Shaping a minibinder for a Noviherbaspirillum response regulator

The target, a response regulator from Noviherbaspirillum sp. (possibly one domain of it): MPRLQSDTQAAGYNAPNPPARVLIVEDNHHLAQLFSDLLEVLGCTSDVALSARSGLDMVHKKRPDLIFCDLRLPGEMDGFGFAREFRSMSLSPFVPLVAVTGLCTAEDREKAMQAGFDRIFIKPLKFNEIQELVDSLHR

The starting binder, 76 residues long: MTEIEKIVKTLRGEVKISVKNDKKGNLDIEEARKYLKALEKMIEFFKENGMEQTEEFQQLMLMYNIIKYLIKKNEQ

Folding the sequences together gives this model.
């Protein structure tokens, strides 16, 4: 039987899965940085995009494992526009896309699902929801 | 610097919260408990004054969750 955990837990010998890469699309820099900090203590690496367009540029450079995107973003493209553009790329394997919003009407929920979001998290973000999602990526 | 002063400066972007798991001594457990208590007081103040919809409240909640998790992790 091949050895599965024969070496020390140092990276590079019997390495666990690499940390999930998470993209945060959020125009509030301080909030985005704190969210990034939370994801890092949970064992992820993260990148912050302050606009939908910047977020799409970052996806082109390096594919994330998970995206959190605020539904309401300033500029020419909002979170719904981001989702539609991202899904048009048809990336494989599938990348979960989570909407983040302060207020979510039934209409917003329908629009988010139609745009390609898989889940909606309501601000302020609940730690258990974030942790559960991150844990599912590291399985 | 007092824990409340640290919180206010972090909300303003003037200092960074140390959020990495710090075996390196950046996060003293006793200091972290004081920080958590100050965060709890500020969070209750925001709730009592109907300020839960502010971006500052969202930041406070993130800070609270980070510090609480770090304390839990180091107590195990």
């Amino acid at each position: 039987m091949p050895r599965l955990q024969s070496d020390t837990q140092a990276a590079g010998y019997n390495a666990p899965n690499p940390p999930a890469r998470v993209l945060i699309v959020e125009d509030n820099h301080h909030l985005a940085q704190l969210f990034s900090d939370l994801l890092e203590v949970l064992g992820c690496t993260s990148d912050v995009a302050l606009s939908a367009r910047s977020g799409l540029d970052m996806v082109h450079k390096k594919r994330p494992d998970l995206i959190f995107c605020d539904l309401r973003l300033p500029g020419e493209m909002d979170g719904f526009g981001f989702a539609r553009e991202f899904r048009s790329m048809s990336l494989s394997p599938f990348v979960p896309l989570v909407a983040v919003t302060g207020l979510c009407t039934a209409e917003d929920r329908e629009k988010a699902m139609q745009a390609g979001f898989d889940r909606i998290f309501i601000k302020p973000l609940k730690f258990n929801e974030i942790q559960e999602l991150v844990d599912s990526l590291h399985r | 610097m007092t824990e409340i002063e640290k919180i206010v400066k972090t909300l303003r972007g003037e200092v960074k919260i140390s959020v990495k798991n710090d075996k390196k001594g950046n996060l003293d457990i006793e200091e972290a408990r004081k920080y958590l208590k100050a965060l709890e007081k500020m969070i209750e103040f925001f709730k009592e004054n109907g300020m839960e919809q502010t971006e500052e409240f969202q930041q406070l909640m993130l800070m609270y969750n980070i510090i609480k998790y770090l304390i839990k992790k180091n107590e195990q």

The site combines a helical stretch of the target, including Leu31, Leu34, Phe35, Leu38 and Val41, with a loop from Lys123 to Lys126 and the adjoining Phe127. The binder meets it mainly through its third helix. All structures and effects on binding here are computed predictions, not laboratory measurements. Each mutant changes the binder and is compared with the best design so far, the incumbent.

Binder Ile66, in the third helix, rests against target Asp37 and Leu38. What follows from changing isoleucine 66 to glutamine? Predicted affinity decreases sharply, and no reliable bound arrangement emerges. A polar amide is probably a poor partner for the leucine.

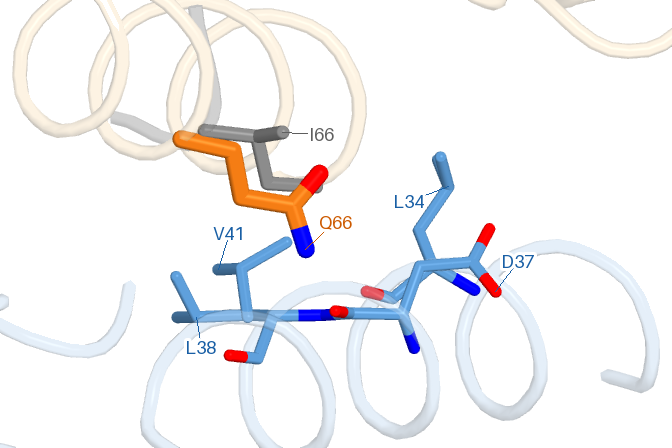
Isoleucine 66 to glutamine, overlaid on the earlier pose near target Leu34, Asp37, Leu38 and Val41, with the old side chain gray, the new one orange and target residues blue. The close-ups each come from a single predicted structure, whose polar contacts are dashed; the text counts only contacts that most of the models share.

How does isoleucine 66 to tyrosine fare beside the same two target residues? This mutant is far less likely to bind, by the model, and its placement is uncertain. The ring may be too bulky, suggesting that shape matters here as well as polarity.

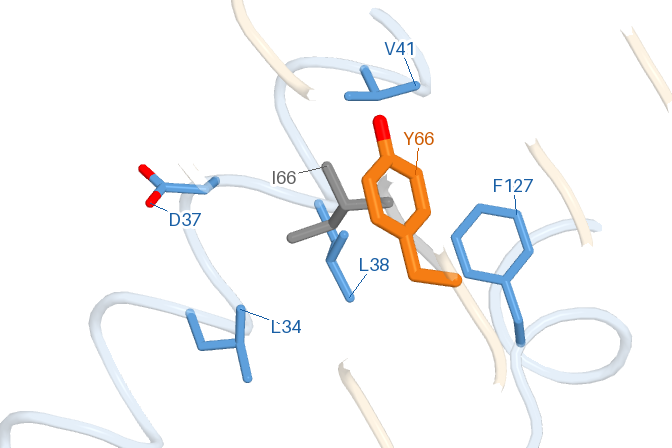
Isoleucine 66 to tyrosine, with target Leu34, Asp37, Leu38, Val41 and Phe127.

Binder Gln58 lies against target Leu31, Lys123 and Pro124. What does glutamine 58 to methionine do? The change is predicted to be strongly deleterious, leaving no dependable pose. This spot beside the target loop may suit a polar side chain better than a long greasy one.

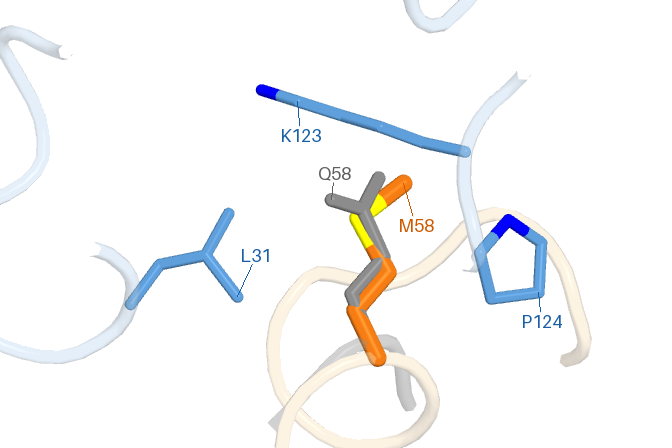
Glutamine 58 to methionine, with target Leu31, Lys123 and Pro124.

Binder Leu62, mid-helix, touches target Leu34 and Phe35. What about leucine 62 to phenylalanine? The modelled interaction gets much stronger, and this mutant becomes the incumbent. The ring keeps both partners and adds target Leu31, Leu38 and Leu125, apparently filling a hydrophobic hollow that leucine left partly empty. Binder Gln58 also moves off target Lys123 and hydrogen-bonds to the backbone of Leu125.

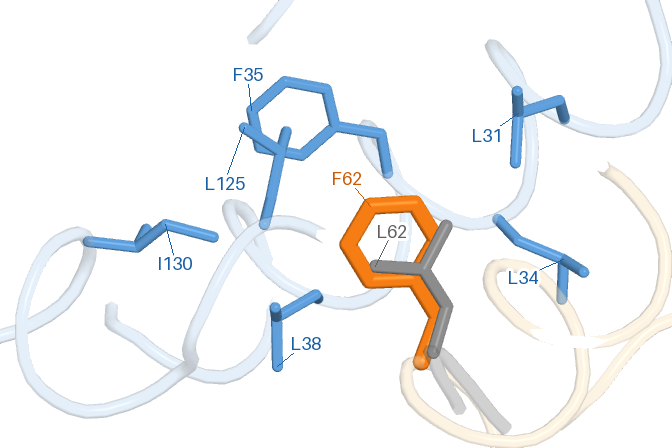
Leucine 62 to phenylalanine, with target Leu31, Leu34, Phe35, Leu38, Leu125 and Ile130.

Binder Gln59 now meets target His30, Leu31 and Leu34. What is the effect of glutamine 59 to tyrosine? It comes out behind in the prediction. Tyrosine retains His30 and Leu34 but loses Leu31, while binder Glu55 stops leaning on target Asn28. The rigid ring perhaps fits this surface less closely than glutamine.

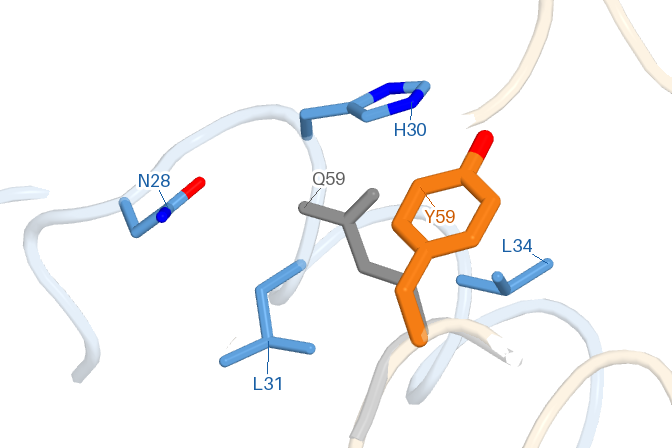
Glutamine 59 to tyrosine, with target Asn28, His30, Leu31 and Leu34.

Farther along the helix, binder Tyr69 covers target Val41, Leu42 and Phe127. What happens with tyrosine 69 to asparagine? Predicted affinity drops steeply, and the model cannot place the binder with confidence. A short polar side chain presumably cannot cover this hydrophobic patch.

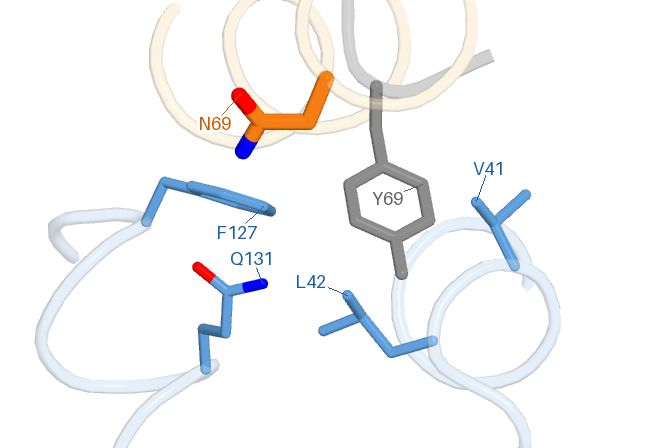
Tyrosine 69 to asparagine, overlaid on the earlier pose near target Val41, Leu42, Phe127 and Gln131.

Binder Ile17, in the first helix, touches target Leu34, and Gln59 meets His30, Leu31 and Leu34. How do isoleucine 17 to methionine and glutamine 59 to asparagine perform together? The modelled interaction gets weaker. Met17 has no lasting target contact and Asn59 keeps only Leu34, although binder Arg12 now reaches target Gln33 and Leu34. Either loss of packing could be responsible.

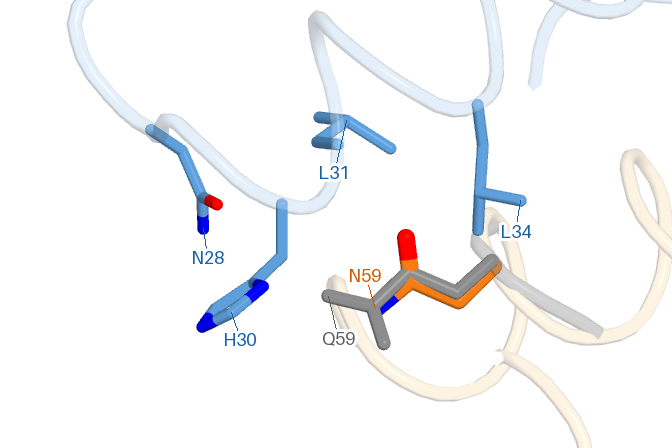
Glutamine 59 to asparagine, with target Asn28, His30, Leu31 and Leu34.

In the incumbent, binder Ile66 touches target Asp37, Leu38 and Val41. What comes of isoleucine 66 to phenylalanine? The mutant falls far behind in the prediction. The ring keeps those partners and adds target Phe127, but binder Phe57 leaves target Pro124 and binder Gln58 loses its hydrogen bond. Extra bulk seems to shift the helix, which fits the tyrosine result.

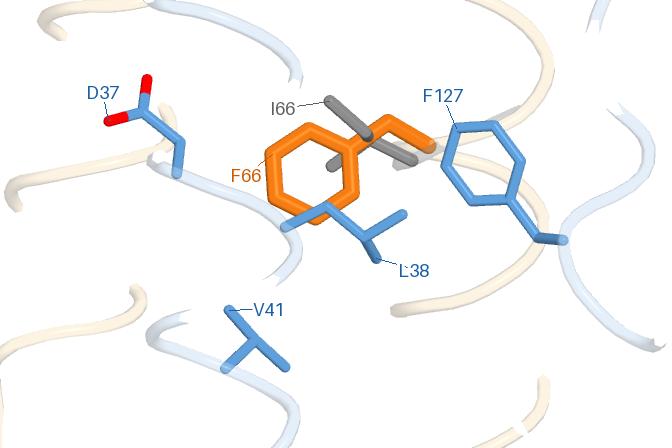
Isoleucine 66 to phenylalanine, with the old binder overlaid on the new pose near target Asp37, Leu38, Val41 and Phe127.

Binder Gln58 contacts target Leu31, Pro124 and Leu125, while Tyr69 spans Val41, Leu42 and Phe127. What if glutamine 58 to phenylalanine accompanies tyrosine 69 to threonine? Binding becomes much less likely, by the model. Phe58 trades Leu125 and its hydrogen bond for Lys123, and Thr69 reaches only Val41. New salt bridges from binder Arg12 and Lys16 to target Asp37 do not compensate. Both changes resemble earlier costly ones, so neither can be singled out.

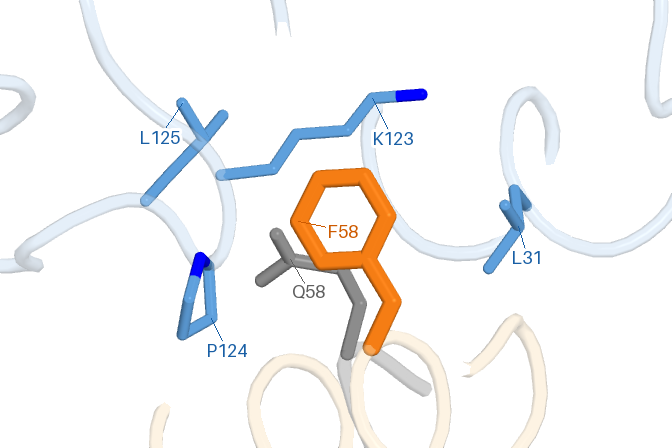
Glutamine 58 to phenylalanine, with target Leu31, Lys123, Pro124 and Leu125.

Binder Asp22, in the first helix, makes no persistent contact with the target. What does aspartate 22 to phenylalanine bring? Predicted affinity increases, making this the incumbent. Phe22 does not engage the target either, but binder Arg12 now hydrogen-bonds to target His30 and lies against His30 and Leu34. The effect is probably indirect, and the contacts do not show how it arises.

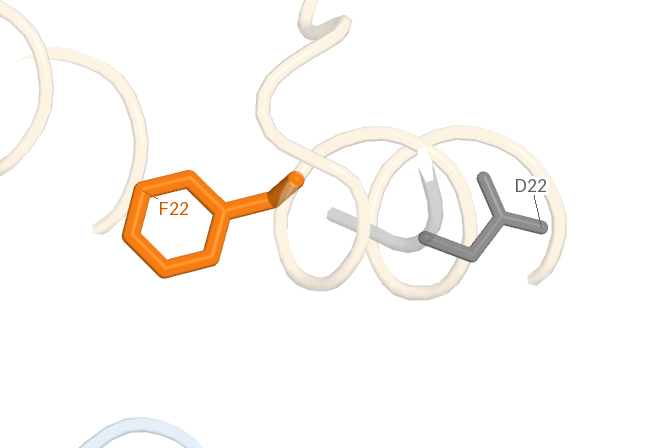
Aspartate 22 to phenylalanine, with the old binder overlaid on the new pose and no target residue near enough to draw.

Binder Tyr69 still covers target Val41, Leu42 and Phe127. How does tyrosine 69 to phenylalanine compare? It is predicted to be neutral, and the incumbent stays. The same contacts remain, suggesting that the ring does the work and the hydroxyl is dispensable.

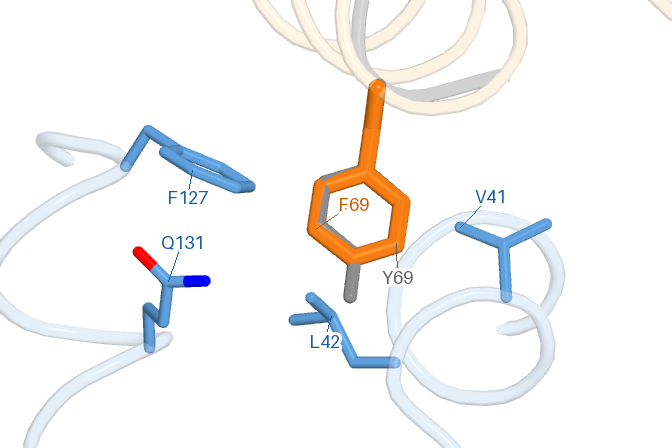
Tyrosine 69 to phenylalanine, with target Val41, Leu42, Phe127 and Gln131.

Binder Arg12 engages target His30 and Leu34, and Gln59 touches Leu31 and Leu34. What results from arginine 12 to methionine with glutamine 59 to asparagine? The modelled interaction gets far weaker, with no trustworthy pose. Methionine cannot reproduce arginine's hydrogen bond and asparagine has less reach than glutamine, so both may contribute.

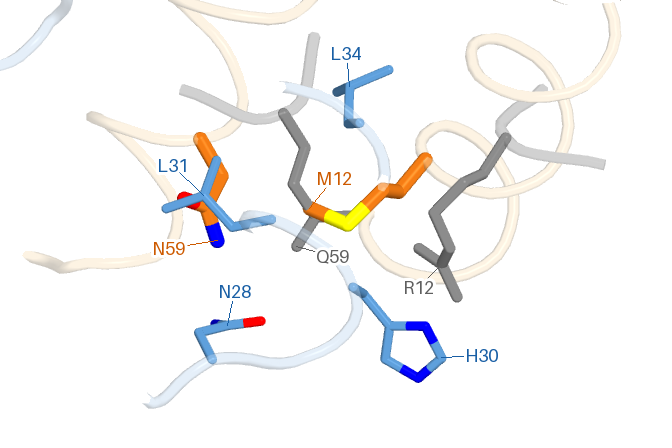
Arginine 12 to methionine and glutamine 59 to asparagine, with target Asn28, His30, Leu31 and Leu34.

Binder Gln53, in a loop, grazes target Gln-free surface at Gly102 and Lys123, while Gln59 rests on Leu31 and Leu34. What of glutamine 53 to threonine plus glutamine 59 to leucine? The pair is predicted to be highly deleterious. Thr53 loses touch with the target, whereas Leu59 keeps its partners and adds His30. These contacts do not explain so large a loss.

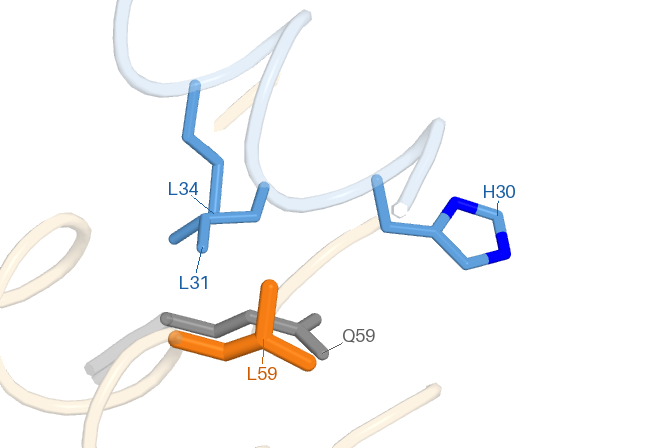
Glutamine 59 to leucine, with target His30, Leu31 and Leu34.

Binder Arg12 hydrogen-bonds to target His30 and lies along Leu34. What does arginine 12 to leucine do alone? Predicted affinity decreases greatly. Leu12 holds no steady contact, binder Lys23 loses its salt bridge to target Glu40, and binder Ile66 and Leu70 part from target Leu34 and Val41 respectively. Arginine's long, polar-tipped side chain may help seat the whole binder.

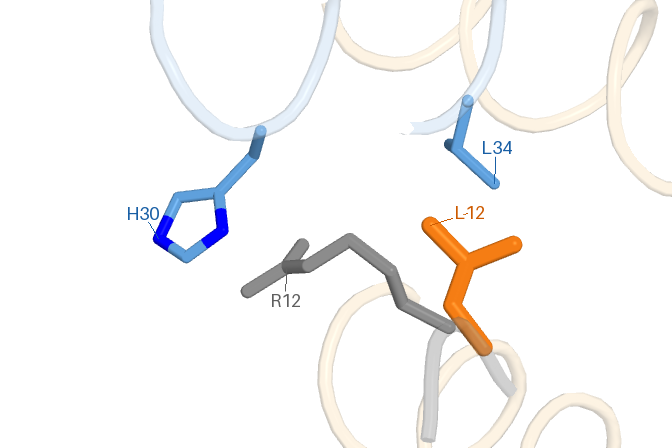
Arginine 12 to leucine, with target His30 and Leu34.

In the third helix, binder Glu55 hydrogen-bonds to target Asn28, touches Leu31 and sits near the like-charged Glu26, while binder Asn65 touches target Phe127. How do glutamate 55 to asparagine and asparagine 65 to tyrosine fare together? The mutant comes out ahead in the prediction and becomes the incumbent. Asn55 only brushes target Asn28, Leu31 and Lys123. Tyr65 nestles against target Leu38, Lys126 and Phe127 and hydrogen-bonds to the backbone of Leu125 and Phe127. The gain could come from this anchoring, from relieved charge repulsion, or from both.

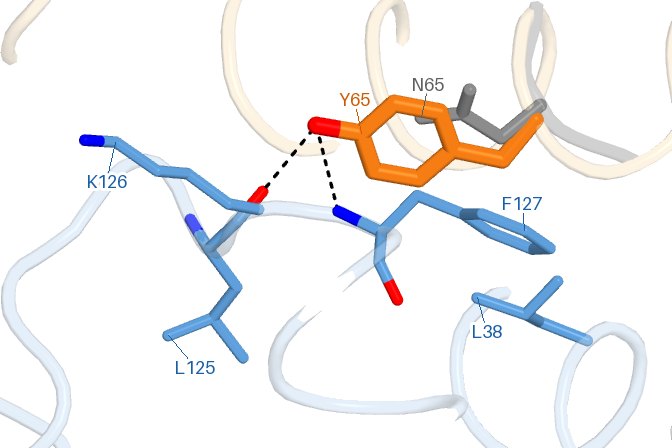
Asparagine 65 to tyrosine, with target Leu38, Leu125, Lys126 and Phe127.

Binder Gln53 skims target Gly102, Lys123 and Pro124. What follows from glutamine 53 to methionine? Predicted affinity is about the same, so the incumbent remains. Met53 settles against Gly102, but this peripheral contact seems to add little.

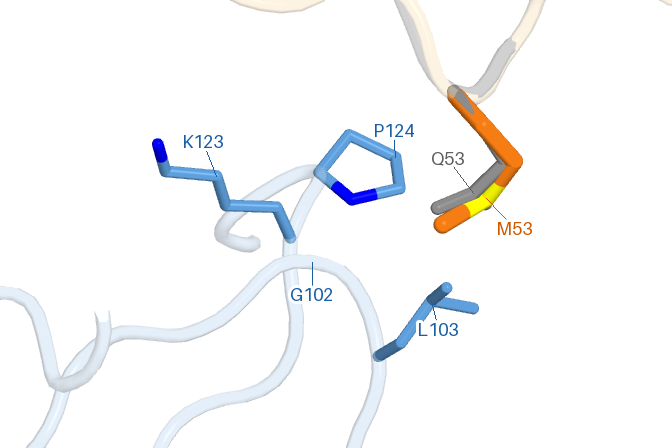
Glutamine 53 to methionine, with target Gly102, Leu103, Lys123 and Pro124.

Binder Lys16, in the first helix, has no stable target partner, while Gln58 touches target Leu31 and Pro124 and hydrogen-bonds to Leu125. What about lysine 16 to glutamine with glutamine 58 to serine? The modelled interaction is essentially unchanged, and the incumbent is kept. Gln16 grazes target Gln33, Leu34 and Asp37. Ser58 keeps Leu31 and Pro124 but loses Leu125, and binder Met61 gains target Pro124. The hydrogen bond thus appears dispensable here, though the new contacts may offset its loss.

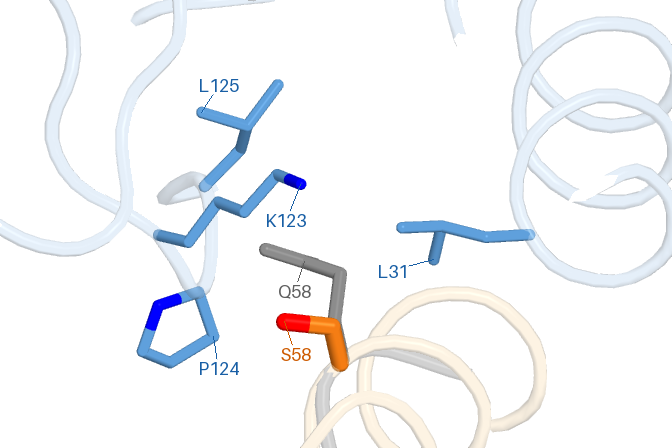
Glutamine 58 to serine, with target Leu31, Lys123, Pro124 and Leu125.

The best design carries aspartate 22 to phenylalanine, glutamate 55 to asparagine, leucine 62 to phenylalanine and asparagine 65 to tyrosine. It is far more likely to bind than the start, by the model, and its interface is predicted with confidence.

Its sequence: MTEIEKIVKTLRGEVKISVKNFKKGNLDIEEARKYLKALEKMIEFFKENGMEQTNEFQQLMFMYYIIKYLIKKNEQ

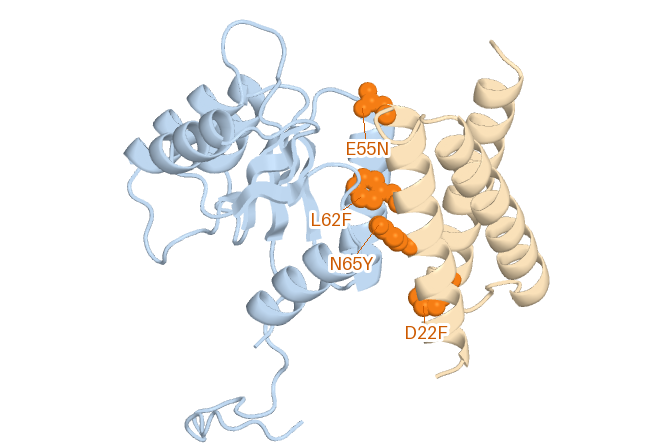
The whole final complex, with the target pale blue, the binder pale orange and side chains that differ from the start as orange spheres.

The predictions favor a third helix that covers the target's hydrophobic surface with well-fitted side chains: phenylalanine at binder position 62 between target Leu31, Phe35, Leu38 and Leu125, compact isoleucine at 66 against Leu38, and tyrosine or phenylalanine at 69 over Val41, Leu42 and Phe127. They also favor tyrosine at 65, bonded to the target backbone, together with uncharged asparagine at 55.

Around this core, the model prefers a polar residue at binder position 58, glutamine at 59, arginine at 12 reaching target His30, and phenylalanine over aspartate at the noncontacting position 22. It disfavors rings or glutamine at 66, small polar residues at 69, and large nonpolar residues at 58 or in place of Arg12. Added contacts alone do not ensure higher predicted affinity, especially when they displace others.